# Tuning a nanobody against a ParE-like toxin domain

The starting design was a nanobody (VHH) set with its CDR1 and CDR3 loops against a ParE-like toxin domain-containing protein from the PVC group.

Target sequence, possibly one domain of the protein: MTSHALKSFWKCYDKLPAHIQKLADKNFALFKGNPWHPSLGFSKKGEIYTVEIGRSYRALARERNGHYYWFWIGTHEEYNKFQF

Starting nanobody: QVQLVESGGGSVQAGGSLRLSCAASGRIFFLEASAWFRQAPGKERENVAVIRWDGGSTYYAESVKGRFTISRDNAKNTVYLQMNSLKPEDTAVYYCAALRSFIDDLTPAENYDYWGQGTQVTVSS

Numbering is sequential along each chain, not an antibody scheme. Every structure and every effect of a change described here was computed, not measured.

In CDR1, Phe29 lay against target Ala29 and Lys32, Phe30 against target Trp10, Asp25 and Phe28, and Glu32 hydrogen-bonded to target His4 and the Ala5 backbone. In CDR3, Arg100 rested on target Trp10, made a backbone hydrogen bond with it and formed a salt bridge with target Asp14. Binder Phe102 covered target His4 and Tyr69 and paired backbones with Ala5, while binder Asn111 hydrogen-bonded to target Lys7.

Each mutant was made from, and compared with, the best design so far, called the template.

## R27F

R27F was expected to enhance affinity greatly. In CDR1, Arg27 had only grazed target Lys22, whereas Phe27 settled against Asp25 and Phe28 on a target helix. The pose shifted: binder Phe29 and Phe30 reached target Ser3, and Phe30 also His4, at the cost of a few contacts, including Glu32's hydrogen bond. That lost bond was the one to target Ala5. A ring probably covered this patch better than a flexible, charged chain. This became the template.

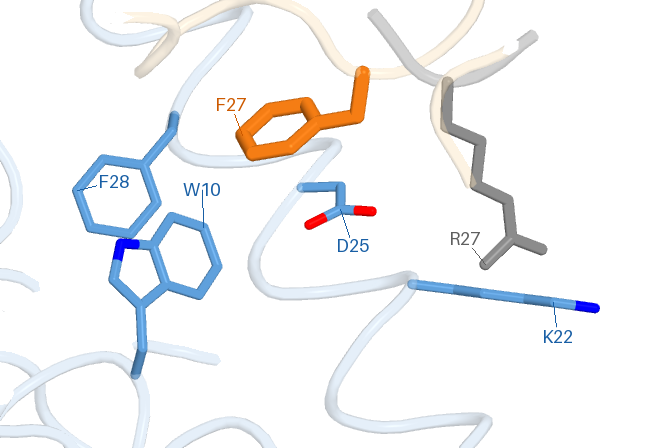
R27F near target Lys22, Asp25 and Phe28, with the old side chain gray, the new one orange and target residues blue. These views use one predicted model apiece and draw its polar contacts as dashes; the text counts only contacts that most of the models share.

## F30I + F102W

Predicted affinity was much lower for F30I + F102W, and no reliable pose emerged. Binder Phe30 had nestled among target residues including Phe9, Trp10, Phe28 and Trp70. Isoleucine may have underfilled that aromatic pocket, or tryptophan crowded position 102.

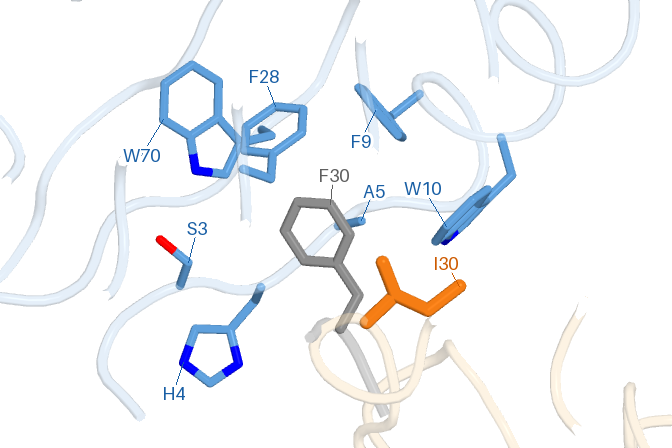
F30I laid onto the template's pose, near target Trp10, Phe28 and Trp70.

## R100V + F102H

R100V + F102H was expected to be a far weaker binder. Binder Val100 retained the contacts with target Trp10 but could not form the salt bridge to Asp14. Binder His102 had the same partners as phenylalanine, so the missing charge pair was the more visible suspect.

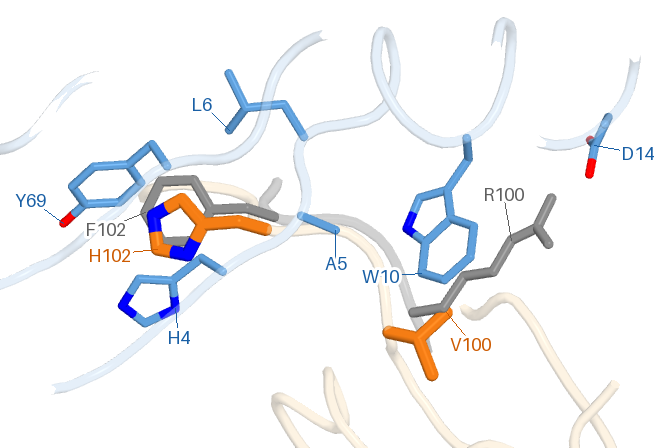
R100V + F102H with target His4, Trp10, Asp14 and Tyr69.

## R100P + F102G

R100P + F102G was computed to be highly unfavorable, leaving the binder's placement uncertain. Proline removed the charge facing target Asp14 and constrained CDR3, while glycine removed the ring covering target His4, Leu6 and Tyr69. Either could have mattered.

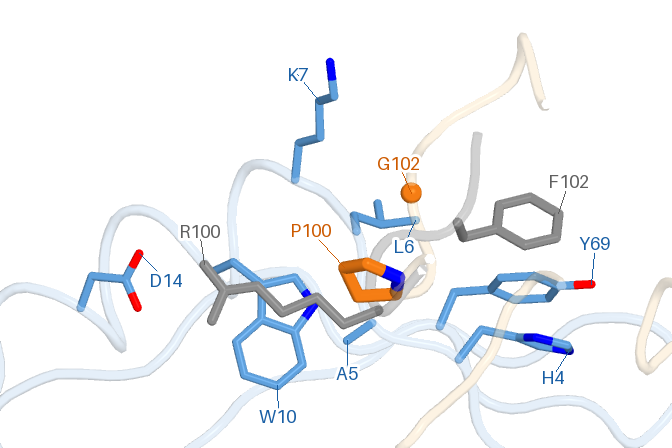
R100P + F102G laid onto the template's pose, near target Trp10, Asp14 and Tyr69.

## F27R + S34A + F102D

With F27R + S34A + F102D, predicted affinity fell sharply. Binder Arg27 formed a salt bridge with target Asp25 but left Phe28. Binder Asp102 kept target His4 and the backbone bond but lost Leu6 and Tyr69. Binder position 34 had no steady contact either way. The new charge pair apparently could not offset losing two rings.

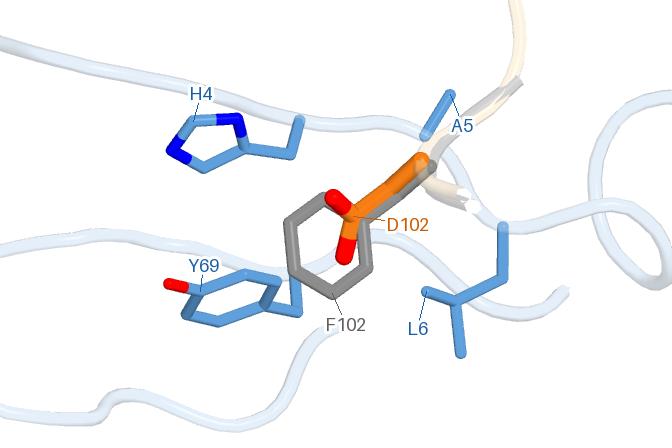
F102D with target His4, Ala5, Leu6 and Tyr69.

## F29L + I103K

F29L + I103K was expected to reduce affinity substantially. Binder Leu29 held target Phe28 and Lys32 but no longer reached Ser3, and binder Phe30 lost target His4. In CDR3, Ile103 had leaned on target Lys7, whereas Lys103 found no stable partner, perhaps because like charges repel.

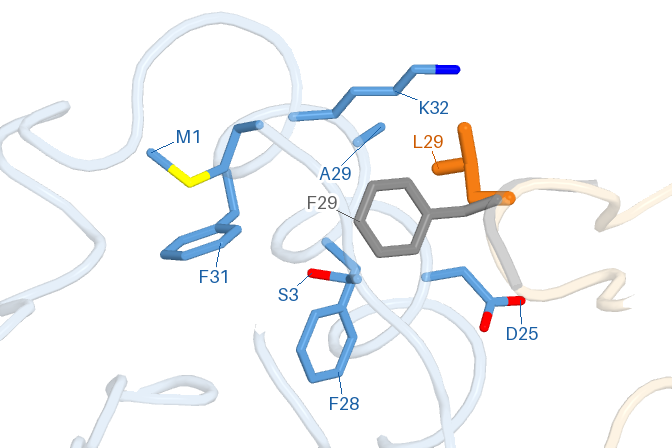
F29L with target Ser3, Phe28 and Lys32.

## F29S + R100G + F102L

F29S + R100G + F102L was expected to bind far more weakly and could not be placed with confidence. Two interface rings and the arginine facing target Asp14 disappeared together, so no single change could be blamed.

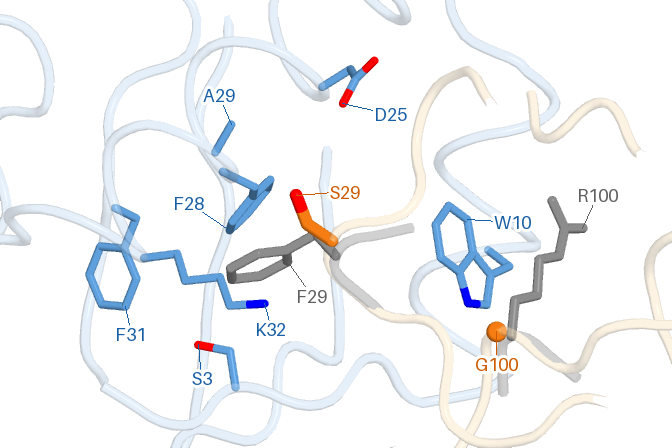
F29S and R100G near target Trp10, Phe28 and Lys32.

## F27I + F29L + F102S

Predicted affinity was lower for F27I + F29L + F102S. Binder Ile27 touched only target Asp25, and Leu29 traded target Ser3 and Lys32 for Asp25 and Ala29. Binder Ser102 kept just the backbone bond to target Ala5. The smaller side chains probably covered less of the target's strands, although the contacts did not explain why this was milder than F29L + I103K.

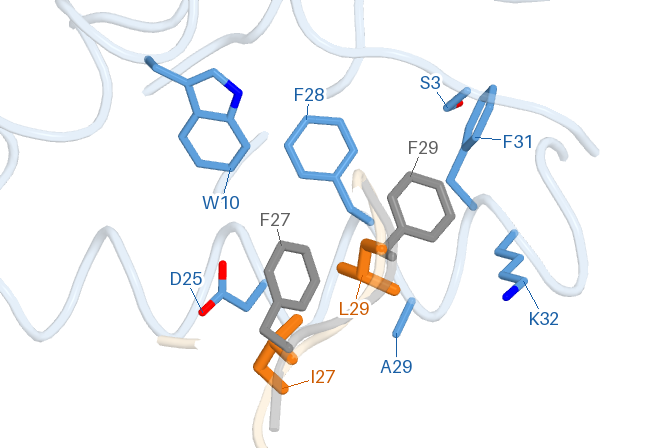
F27I and F29L with target Asp25, Phe28, Ala29 and Lys32.

## F30W + R100S

F30W + R100S was computed to be strongly unfavorable, with no dependable pose. The change at binder position 30 put a larger ring into the aromatic pocket, while serine at 100 gave up the charge pair with target Asp14. Their effects could not be separated.

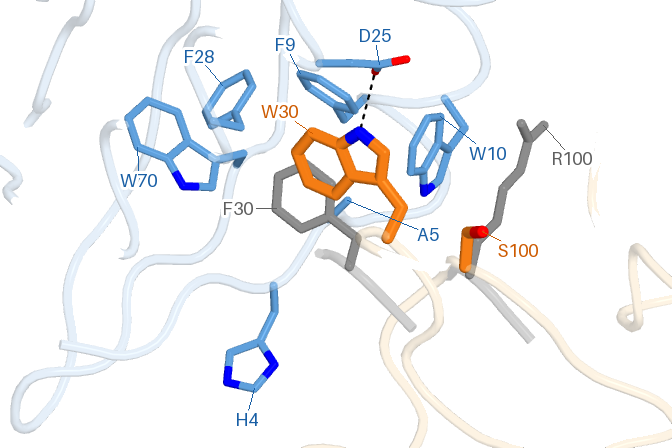
F30W + R100S near target Trp10, Phe28 and Trp70.

## S101R

S101R was expected to reduce affinity. In CDR3, Ser101 had sat against target Lys7. Arg101 lay on target Trp10 instead, and binder Ile103 also lost Lys7. A long, positive side chain probably fitted poorly beside that lysine.

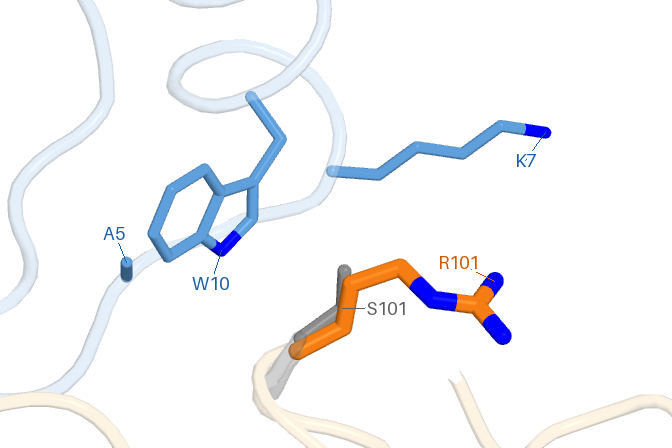
S101R with target Ala5, Lys7 and Trp10.

## F29Y + D54L

F29Y + D54L was expected to be a stronger binder. Binder Tyr29 preserved the ring's contacts with target Ser3, Phe28 and Lys32 and added hydrogen bonds to Ser3 and the Met1 backbone. In CDR2, Leu54 only brushed the target, as aspartate had. The tyrosine hydroxyl was the likelier contributor, though it was not tested alone. Both changes entered the template.

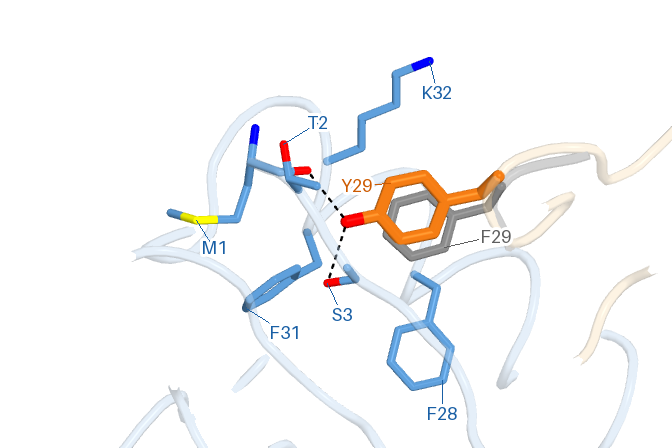
F29Y with target Met1, Ser3, Phe28 and Lys32.

## I28L + S101T + F102Y

Predicted affinity was higher for I28L + S101T + F102Y. Binder Thr101 fitted against target Lys7 and Trp10, which serine had only skimmed in this template, perhaps thanks to its extra methyl group. Binder Tyr102 kept phenylalanine's contacts, and Leu28, like isoleucine, had no steady ones. Binder Tyr29 gained packing on target Met1, while Ile103 lost target Lys7. The credit could not be divided, and all three changes were carried forward.

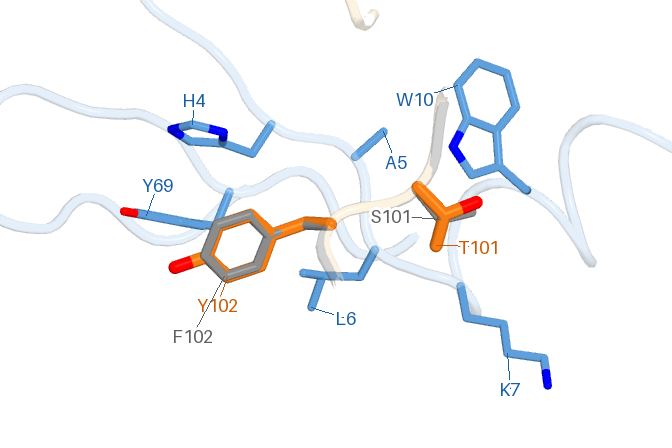
S101T and F102Y with target His4, Lys7, Trp10 and Tyr69.

## F27R

F27R was expected to reduce affinity severely. Binder Arg27 gained a salt bridge to target Asp25 and a hydrogen bond to Tyr13, but abandoned Phe28 and Ala29. Binder Tyr29 moved toward target Asp25, losing its bonds to Met1 and Ser3. This single change suggested that the ring at 27 helped position the rest of CDR1.

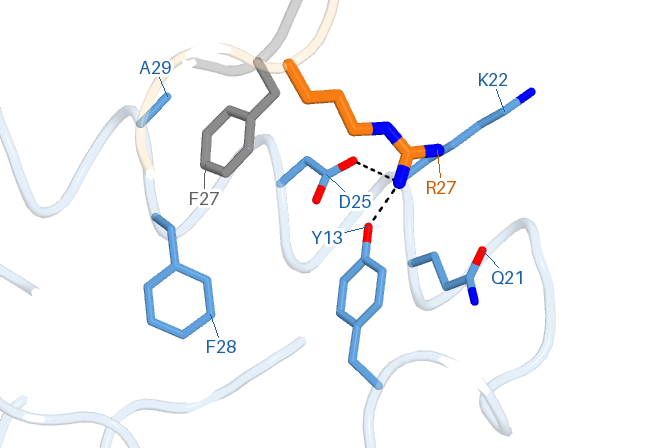
F27R with target Tyr13, Asp25, Phe28 and Ala29.

## R100I

R100I was expected to be a much weaker binder, and its pose was unresolved. This isolated the importance of binder Arg100. Isoleucine could presumably neither stretch along target Trp10 as well nor pair with Asp14.

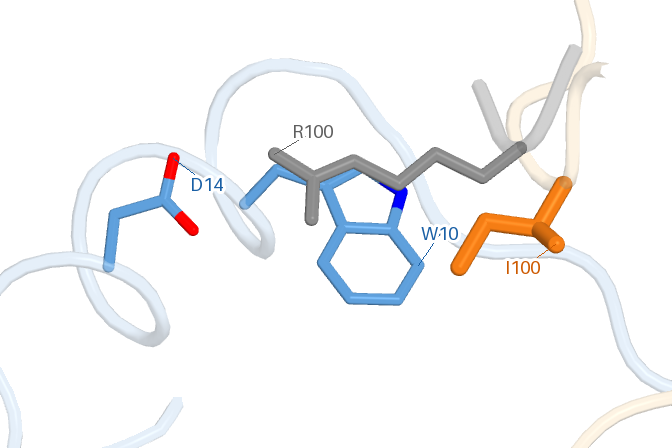
R100I laid onto the template's pose, near target Trp10 and Asp14.

## F30W + Y102R

F30W + Y102R was computed to be unfavorable. Binder Trp30 kept the pocket contacts and added target Phe9, while Arg102 kept tyrosine's partners. However, binder Phe27 lost target Phe28, and Tyr29 lost target Met1. The larger ring may have nudged its CDR1 neighbors aside, though the arginine could also have contributed.

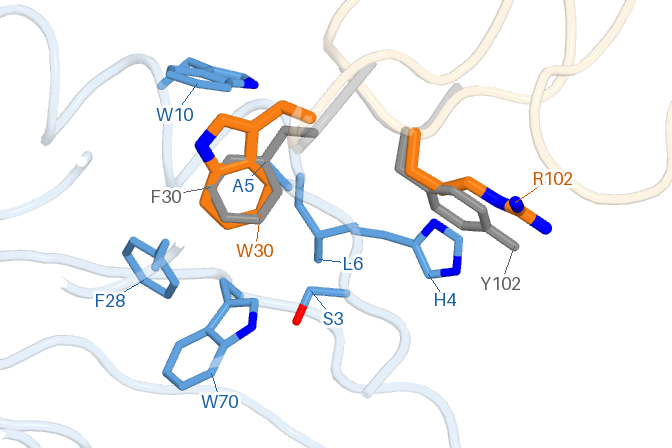
F30W + Y102R with target His4, Leu6, Trp10, Phe28 and Trp70.

## T101Y

Predicted affinity dropped steeply with T101Y. Binder Tyr101 stayed on target Lys7 but exchanged Trp10 for Leu6. Further away, binder Phe27 lost target Phe28 and Tyr29 lost target Met1, suggesting that bulk here disturbed the seating of both loops.

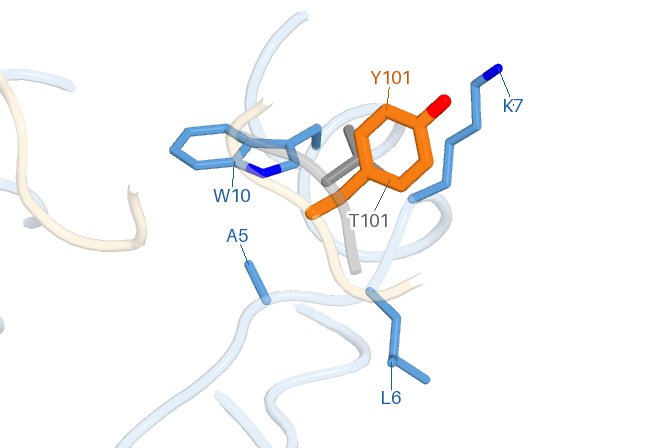
T101Y with target Leu6, Lys7 and Trp10.

## R100V + T101F

R100V + T101F was expected to weaken binding greatly and yielded no trustworthy pose. It removed the charge facing target Asp14 and put a ring beside target Lys7, two kinds of change already predicted to be costly alone.

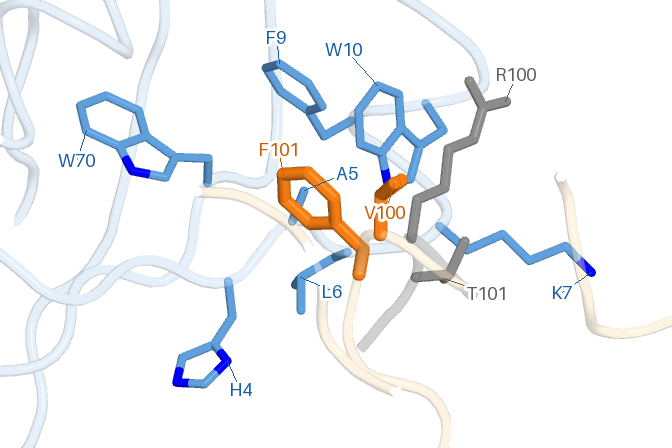
R100V + T101F laid onto the template's pose, near target Leu6, Lys7 and Trp10.

## F27K + F30Y

F27K + F30Y was expected to be a weaker binder. Binder Lys27 formed a salt bridge with target Asp25 but lost Phe28 and Ala29. Binder Tyr30 hydrogen-bonded to the same aspartate and left target Ser3, His4, Ala5 and Trp70. Binder Tyr29 also lost its bonds to target Met1 and Ser3. CDR1 seemed to have slid toward the helix at the expense of the strands.

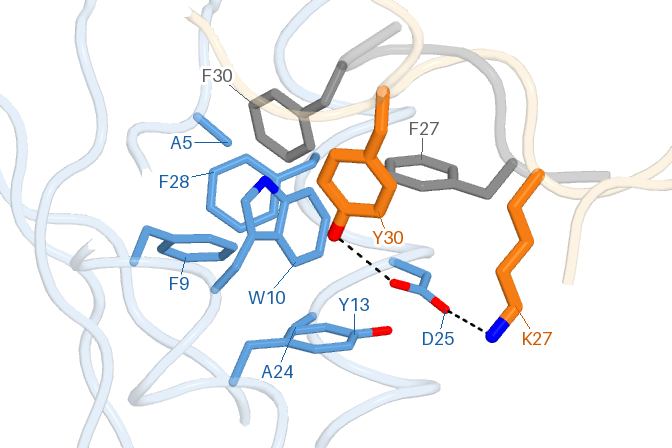
F27K + F30Y with target Trp10, Asp25 and Phe28.

## What this target wants

The best design carried R27F + I28L + F29Y + D54L + S101T + F102Y. It had a confidently modelled interface and was expected to be a far stronger binder than the start.

Final nanobody: QVQLVESGGGSVQAGGSLRLSCAASGFLYFLEASAWFRQAPGKERENVAVIRWLGGSTYYAESVKGRFTISRDNAKNTVYLQMNSLKPEDTAVYYCAALRTYIDDLTPAENYDYWGQGTQVTVSS

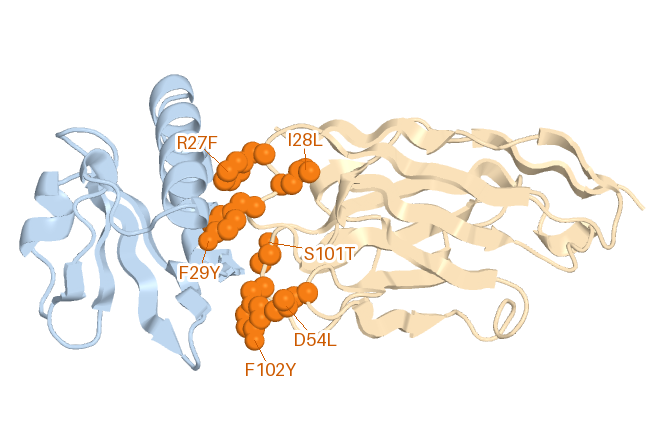
The final complex, with the target pale blue, the binder pale orange and side chains that differ from the start as orange spheres.

In CDR1, the predictions favored three aromatics around target Phe28: Phe27 on the helix, Tyr29 bonding to target Met1 and Ser3, and Phe30 in the pocket by target Trp10 and Trp70. Binder Glu32 supplied a hydrogen bond to target His4.

In CDR3, they favored Arg100 spanning target Trp10 and Asp14, a small residue such as threonine at 101, and tyrosine or phenylalanine at 102 over target His4, Leu6 and Tyr69, with its backbone bonded to Ala5. The evidence was firmest at binder positions 27, 100 and 101, since 29, 30 and 102 were never changed alone.

The predictions argued against replacing Arg100, adding bulk at 101, or swapping the interface rings for small or charged side chains. In particular, a salt bridge from binder position 27 to target Asp25 never made up for the lost ring.